The target is the tRNA threonylcarbamoyladenosine biosynthesis protein TsaE, from Pseudomonadota.

Target sequence: MNKELVLSSLDETKQLAEKIASFLTEENDYPISIHLSGDLGTGKTTLVKEILNCLGIENFINSPTFTLIEPYETNDLKIFHIDLYRVEKITELSSIGLEEYLQEANSISFIEWPEKGSGFLKEPDIAISLDHHGETTRKCEVQTSLGLNL

Starting minibinder: MLTAAEAAERLIAIAENTPDKIEATFELDDLYYAWKQSQKEAGVNDPEDHRAIEELHYWLVKVRLNQ

In silico complex, binder last:
Amino acid sequence: MNKELVLSSLDETKQLAEKIASFLTEENDYPISIHLSGDLGTGKTTLVKEILNCLGIENFINSPTFTLIEPYETNDLKIFHIDLYRVEKITELSSIGLEEYLQEANSISFIEWPEKGSGFLKEPDIAISLDHHGETTRKCEVQTSLGLNL
Amino acid sequence: MLTAAEAAERLIAIAENTPDKIEATFELDDLYYAWKQSQKEAGVNDPEDHRAIEELHYWLVKVRLNQ
């Protein structure tokens, strides 16, 4: 599936998050990897947090520092929110054992700035791209081989 | 046109004063984009200003979403 969406409001972003979360709670072949691309200010992190909220993750254990990997758990799923924005060298990814996180059974990984992991990361199961489409509107492209329907 | 200093003040104000965290991040994103567009339209390209506002925006979004 390859779908292009225009997100004109907070409600439309929440509706997209609900559809993705609903799909992720169905019976799937885990692990599932989700790449989110787009510049700063396109709403990638917000979309991830809305998806996590729909999965029942409302109380985060927060670090005052920026960490590469934020782990969560709900029911029998492990969820990793990964932000590669500050990664400068690909060897940093092997040093933190990122590959082991991505191979974890019954897991879902949300990877922001996946291009920073080019040559290390495998092809995603779901690719989400966010761009500006005017001052307050976003264009969102979703590509997946899974049975997600938007 | 907003200067970098004015943009920084407004970003911080949004982060401090908008009660709903998701609404706050949308407002932070919109202001950041509007500032970038205003710099481009004015032909202003100061790399240190862009880096400073980019880092501030990144930090404020992360902090707000983790409250």

All complexes described here are modelled, and the binding outcomes are predictions drawn from them rather than measurements.

## Step 1: K21L and T25Q

Both substitutions lie in the binder's helix 2, where K21 has no steady partner on the target and T25 hydrogen-bonds to target T46. Introducing K21L and T25Q decreases the predicted affinity, so the starting design remains the incumbent, the best so far.

Q25 bonds to target K49 instead, and binder I22 and F26 shift off target T46. The longer glutamine may unsettle its neighbors, though its effect cannot be separated from that of K21L.

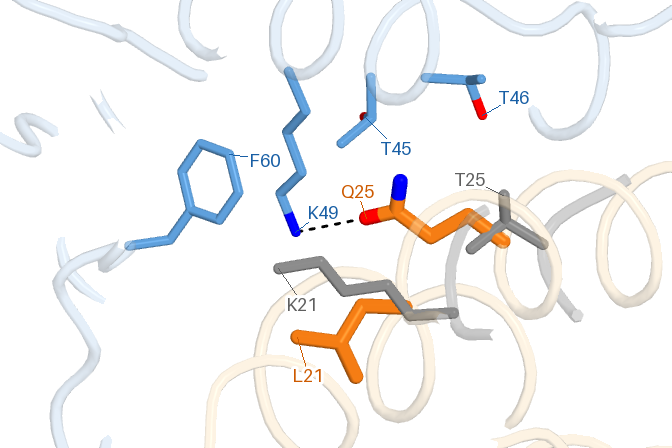
T25Q and K21L with target T45, T46, K49 and F60; old side chains are gray, new ones orange and target residues blue. These views use one predicted model apiece and draw its polar contacts as dashes; a bond that most other predictions lack is treated as absent in the text.

## Step 2: E55H

E55, in the binder's helix 3, forms a salt bridge with target R86. Under E55H, the predicted affinity moves downward, and the incumbent stays.

The variant cannot be placed reliably on the target. Histidine is mostly neutral and probably makes a poor replacement for a carboxylate facing arginine.

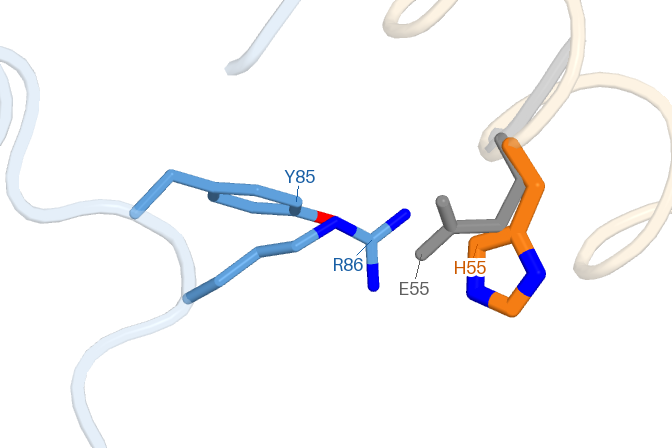
E55H beside target Y85 and R86.

## Step 3: E55L

The same binder glutamate, partner to target R86, now becomes leucine. The predicted change in binding for E55L is a large decrease, and E55 is kept.

No dependable binding mode emerges. Both replacements remove the negative charge, which suggests that the salt bridge matters; leucine may fare worse because it cannot even hydrogen-bond.

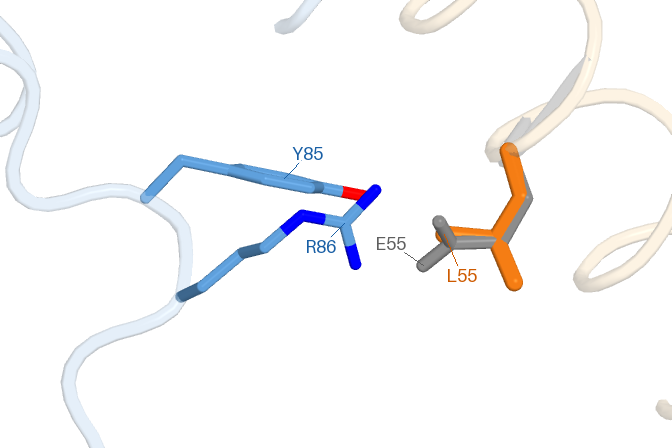
E55L, overlaid on the earlier pose, near target Y85 and R86.

## Step 4: I22R and E23H

In helix 2, binder I22 rests against target L10, T46 and E50, while binder E23 makes no lasting contact. Carrying I22R and E23H, the binder is predicted to bind far worse than the incumbent, and both are dropped.

The model leaves the new contacts uncertain. Arginine could in principle pair with target E50, but it may spoil the compact, nonpolar fit of isoleucine. E23H may share the blame.

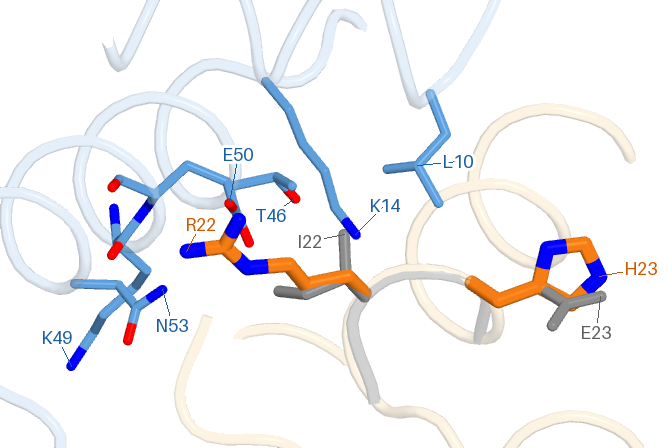
I22R and E23H, overlaid on the earlier pose, near target L10, T46, K49 and E50.

## Step 5: F26Y

The ring of binder F26, in helix 2, lies against target L10, T13 and T46. After F26Y, the binder is expected to hold the target more tightly than the incumbent does, and this variant takes its place.

Y26 keeps target L10 and T46, touches S9 and hydrogen-bonds to the L10 backbone. Nearby, binder I22 moves to target K49 and N53, binder E23 meets target L10, and binder T25 loses its bond to target T46. The gain likely comes from adding a polar anchor while preserving aromatic packing.

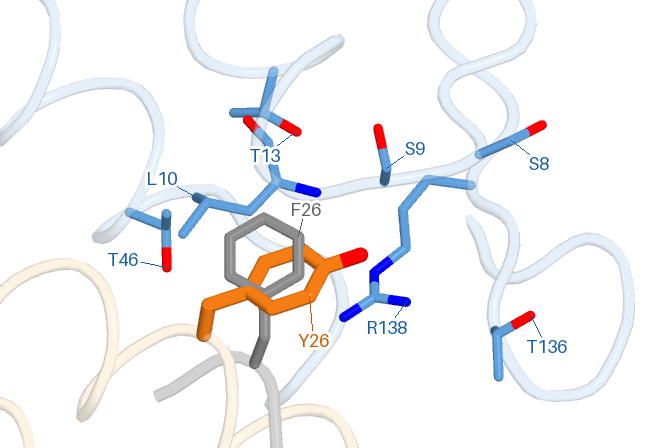
F26Y among target S9, L10, T13 and T46.

## Step 6: D29W and Q67V

In the new incumbent, D29 of helix 2 touches target G41 and hydrogen-bonds to target T46 and the G43 backbone. The binder's terminal Q67 only grazes target F60, I61 and N62. Evaluated with D29W and Q67V, the binder is predicted to bind far more weakly than the incumbent, which stands.

The complex is too uncertain to read. A bulky indole probably cannot fit where a small carboxylate accepts hydrogen bonds, although Q67V is not tested alone.

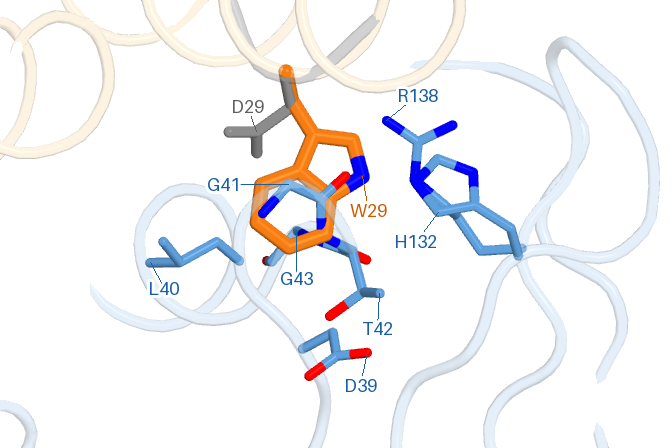
D29W, overlaid on the earlier pose, near target G41, T42, G43 and R138.

## Step 7: Y58N and Q67T

Binder Y58, in helix 3, contacts target F66, D83, Y85 and R86, with a hydrogen bond to D83; binder Q67 merely brushes the target. Introducing Y58N and Q67T greatly decreases the predicted affinity, and neither is retained.

The variant finds no convincing placement. Losing the broad aromatic surface seems a likelier cause than altering the terminus, but the two are not separated.

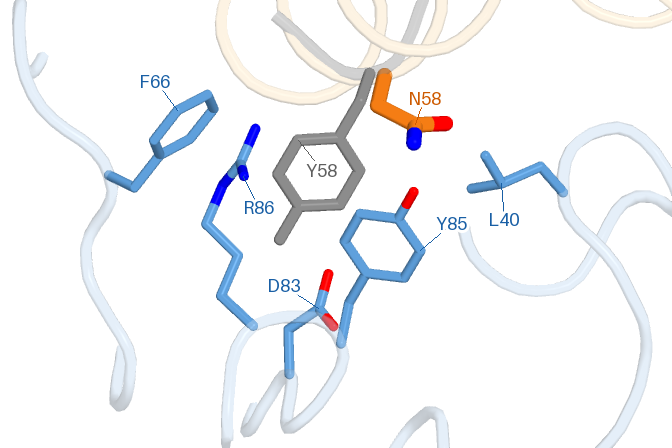
Y58N, overlaid on the earlier pose, near target F66, D83, Y85 and R86.

## Step 8: E27L and N66R

Binder E27, in helix 2, has no regular target contact. N66, in the binder's terminal loop, hydrogen-bonds to target E70 and, backbone to backbone, to target N62. Under E27L and N66R, the predicted affinity moves sharply upward, and both join F26Y in the incumbent.

R66 lies against target F60 and forms a salt bridge with target E70, while L27 still has no steady contact. The backbone of binder L65 gains a bond to target K49, and binder Y58 gives up target F66 and D83 for a hydrogen bond to target T67. The new charge pair is a plausible cause, though leucine may contribute by stabilizing its helix.

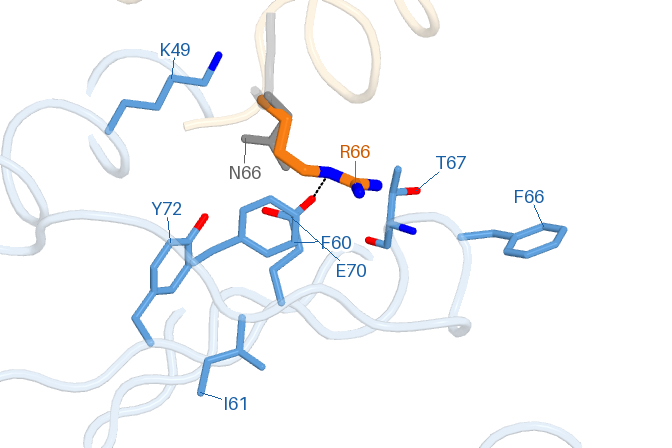
N66R with target K49, F60, E70 and Y72.

## Step 9: V61D

Binder V61, in helix 3, sits against target T45 and bonds through its backbone to target K49. The computed change in binding for V61D is a decrease, so valine stays.

D61 gains a hydrogen bond to target T45 and a salt bridge with target K49, but the bonds from binder D29 to target T46 and from binder Y58 to target T67 disappear. Those losses, with the cost of stripping water from a carboxylate, may outweigh the additions.

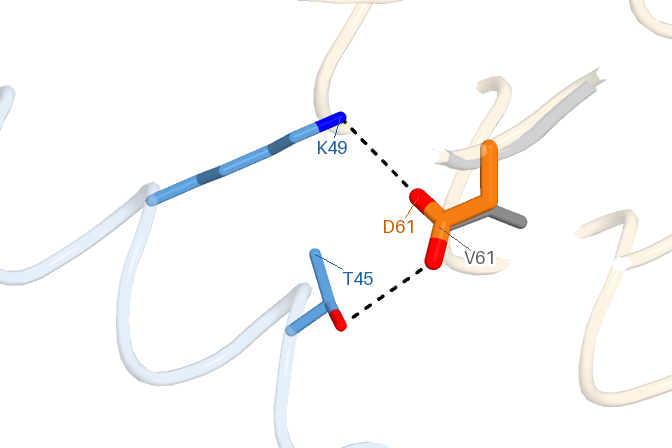
V61D beside target T45 and K49.

## Step 10: Y26L and D29L

Binder Y26 hydrogen-bonds to the target's L10 backbone, and binder D29 to its G43 backbone and T46. Carrying Y26L and D29L, the binder is predicted to bind far worse than the incumbent, which is unchanged.

No trustworthy pose results. Leucine side chains can make none of these bonds, so helix 2 probably loses anchoring at one or both positions.

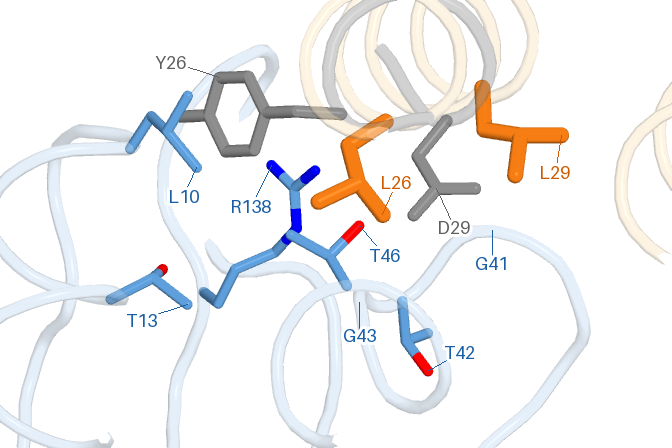
Y26L and D29L, overlaid on the earlier pose, near target L10, G41, G43 and T46.

## Step 11: D30W and L65D

Binder D30, in helix 2, forms a salt bridge with target R138; binder L65, in helix 3, bonds through its backbone to target K49. After D30W and L65D, the binder is expected to hold the target far more loosely than the incumbent does, and both are discarded.

The binder's position is unresolved. Tryptophan removes a pairing charge, and aspartate is unfavorable near a helix's C-terminal end; either could account for the loss.

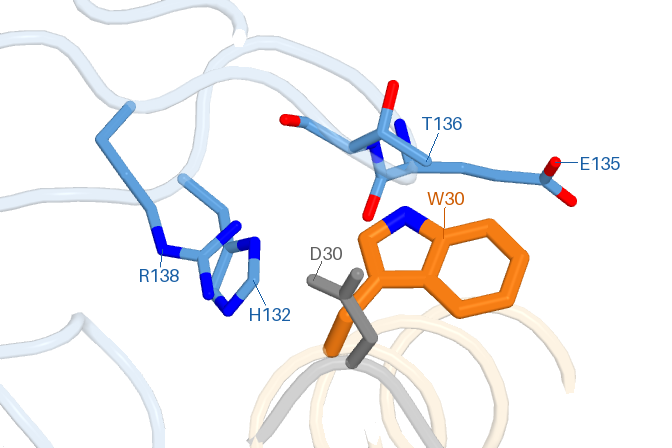
D30W, overlaid on the earlier pose, near target H132, E135, T136 and R138.

## Step 12: Y26H and V61K

Binder Y26 nestles against target S9, L10 and T46, while binder V61 meets target T45 and K49. Evaluated with Y26H and V61K, the binder is predicted to bind far more weakly, and the incumbent holds.

The model offers no reliable contacts. Histidine may be too short to reach the target's L10 backbone, and the new lysine may repel target K49.

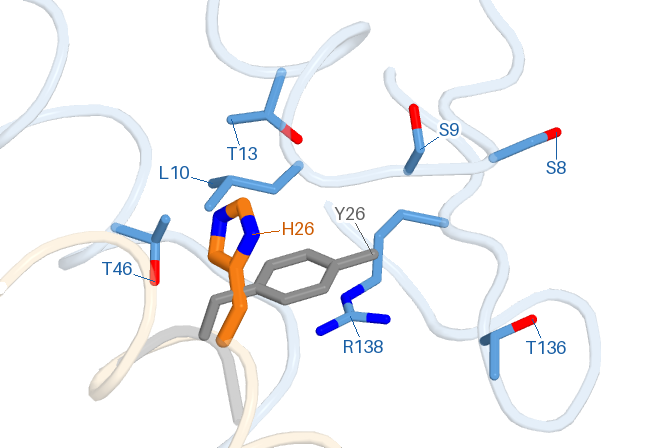
Y26H, overlaid on the earlier pose, near target S9, L10, T13 and T46.

## Step 13: D30N and Y58F

Binder D30 pairs with target R138, while binder Y58 leans on target Y85 and R86 and hydrogen-bonds to target T67. Introducing D30N and Y58F greatly decreases the predicted affinity, so neither carries forward.

N30 touches target E135 and T136 but holds R138 by only a hydrogen bond. F58 keeps its packing without the bond to target T67, and binder D29 loses its bond to target T46. The charge, the hydroxyl or both appear to matter even when shape is nearly preserved.

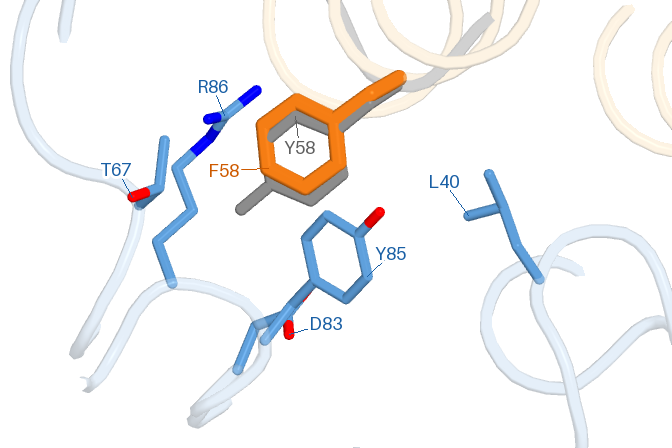
Y58F with target T67, D83, Y85 and R86.

## Step 14: I22L

Binder I22 now lies against target K49, E50 and N53. Under I22L, the predicted affinity moves steeply downward, and isoleucine remains.

L22 keeps target K49 and E50 but loses N53. Binder T25 leaves target T45, binder Y26 loses its bond to the target's L10 backbone, and binder Y58 switches its bond from target T67 to D83. Moving a single methyl branch seems enough to reseat helix 2.

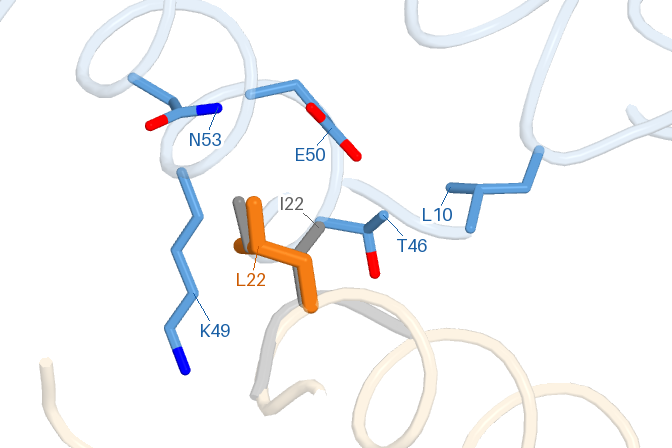
I22L with target L10, K49, E50 and N53.

## Step 15: D29V and R66E

Binder D29 bonds to target G43 and T46, and binder R66 engages target F60 and E70. The predicted change in binding for D29V with R66E is a large decrease, leaving the incumbent in place.

No clear binding mode survives. Valine cannot accept the aspartate's hydrogen bonds, and glutamate would face a like charge at target E70, so both plausibly contribute.

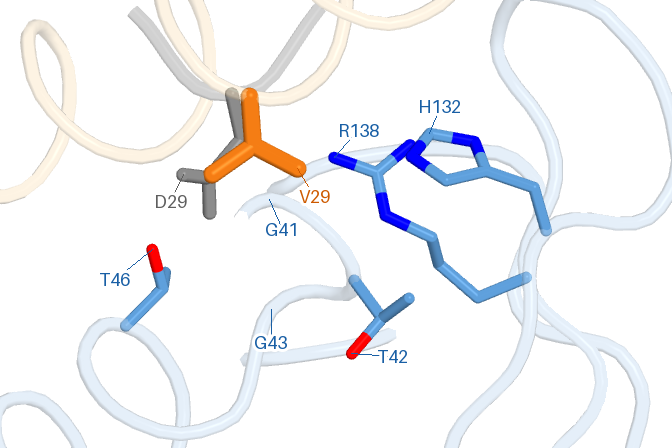
D29V, overlaid on the earlier pose, near target G41, G43 and T46.

## Step 16: Y58R and K62R

Binder Y58 contacts target T67, Y85 and R86. One helical turn away, binder K62 touches target T67, hydrogen-bonds to target T45 and forms salt bridges with target D83 and E112. Carrying Y58R and K62R, the binder is predicted to bind far worse than the incumbent, and both are set aside.

The geometry is again in doubt. R58 may repel target R86, and the broader head of R62 may not fit where lysine does, despite having the same charge.

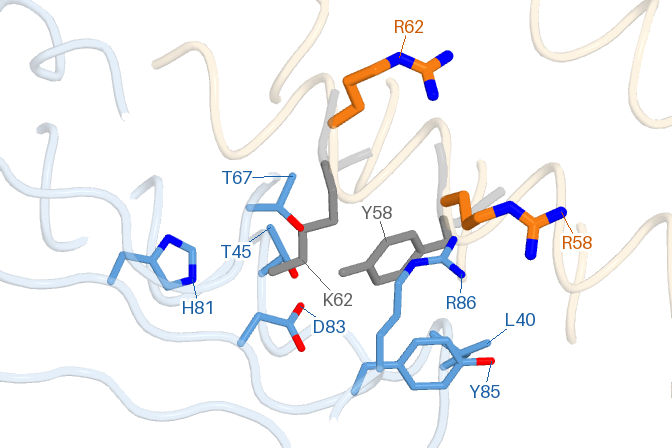
K62R and Y58R, overlaid on the earlier pose, near target T45, D83, Y85 and R86.

## The resulting design and what TsaE favors

The best design carries F26Y, E27L and N66R. It has a confidently modelled interface and is predicted to bind far better than the starting design.

Final sequence: MLTAAEAAERLIAIAENTPDKIEATYLLDDLYYAWKQSQKEAGVNDPEDHRAIEELHYWLVKVRLRQ

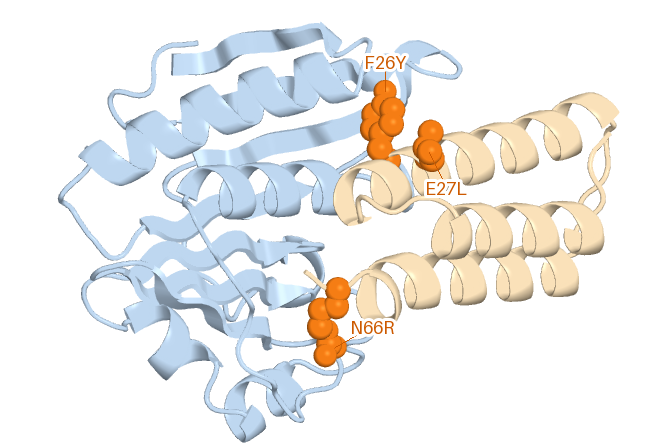
The final complex, with the target pale blue, the binder pale orange and side chains that differ from the start as orange spheres.

On the binder's helix 2, the predictions favor isoleucine at 22, a tyrosine at 26 that both packs and bonds to the target's L10 backbone, and small acidic side chains at 29 and 30, the first facing target G43 and T46 and the second target R138.

On helix 3 and the tail, they favor glutamate at 55 for target R86, tyrosine at 58 for target T67 and Y85, a small nonpolar residue at 61, lysine at 62 for target D83 and E112, and arginine at 66 for target F60 and E70. Leucine at 27 accompanies that arginine without a steady contact of its own. The evidence for binder positions 27, 29, 30, 58, 62 and 66 comes only from paired substitutions and is less certain.

The predictions disfavor removing or reversing paired charges, replacing hydrogen-bonding side chains with hydrophobic ones, and placing a charge at binder position 61. They also caution against assuming that similar residues are interchangeable, since even leucine for isoleucine at 22 is computed to be costly.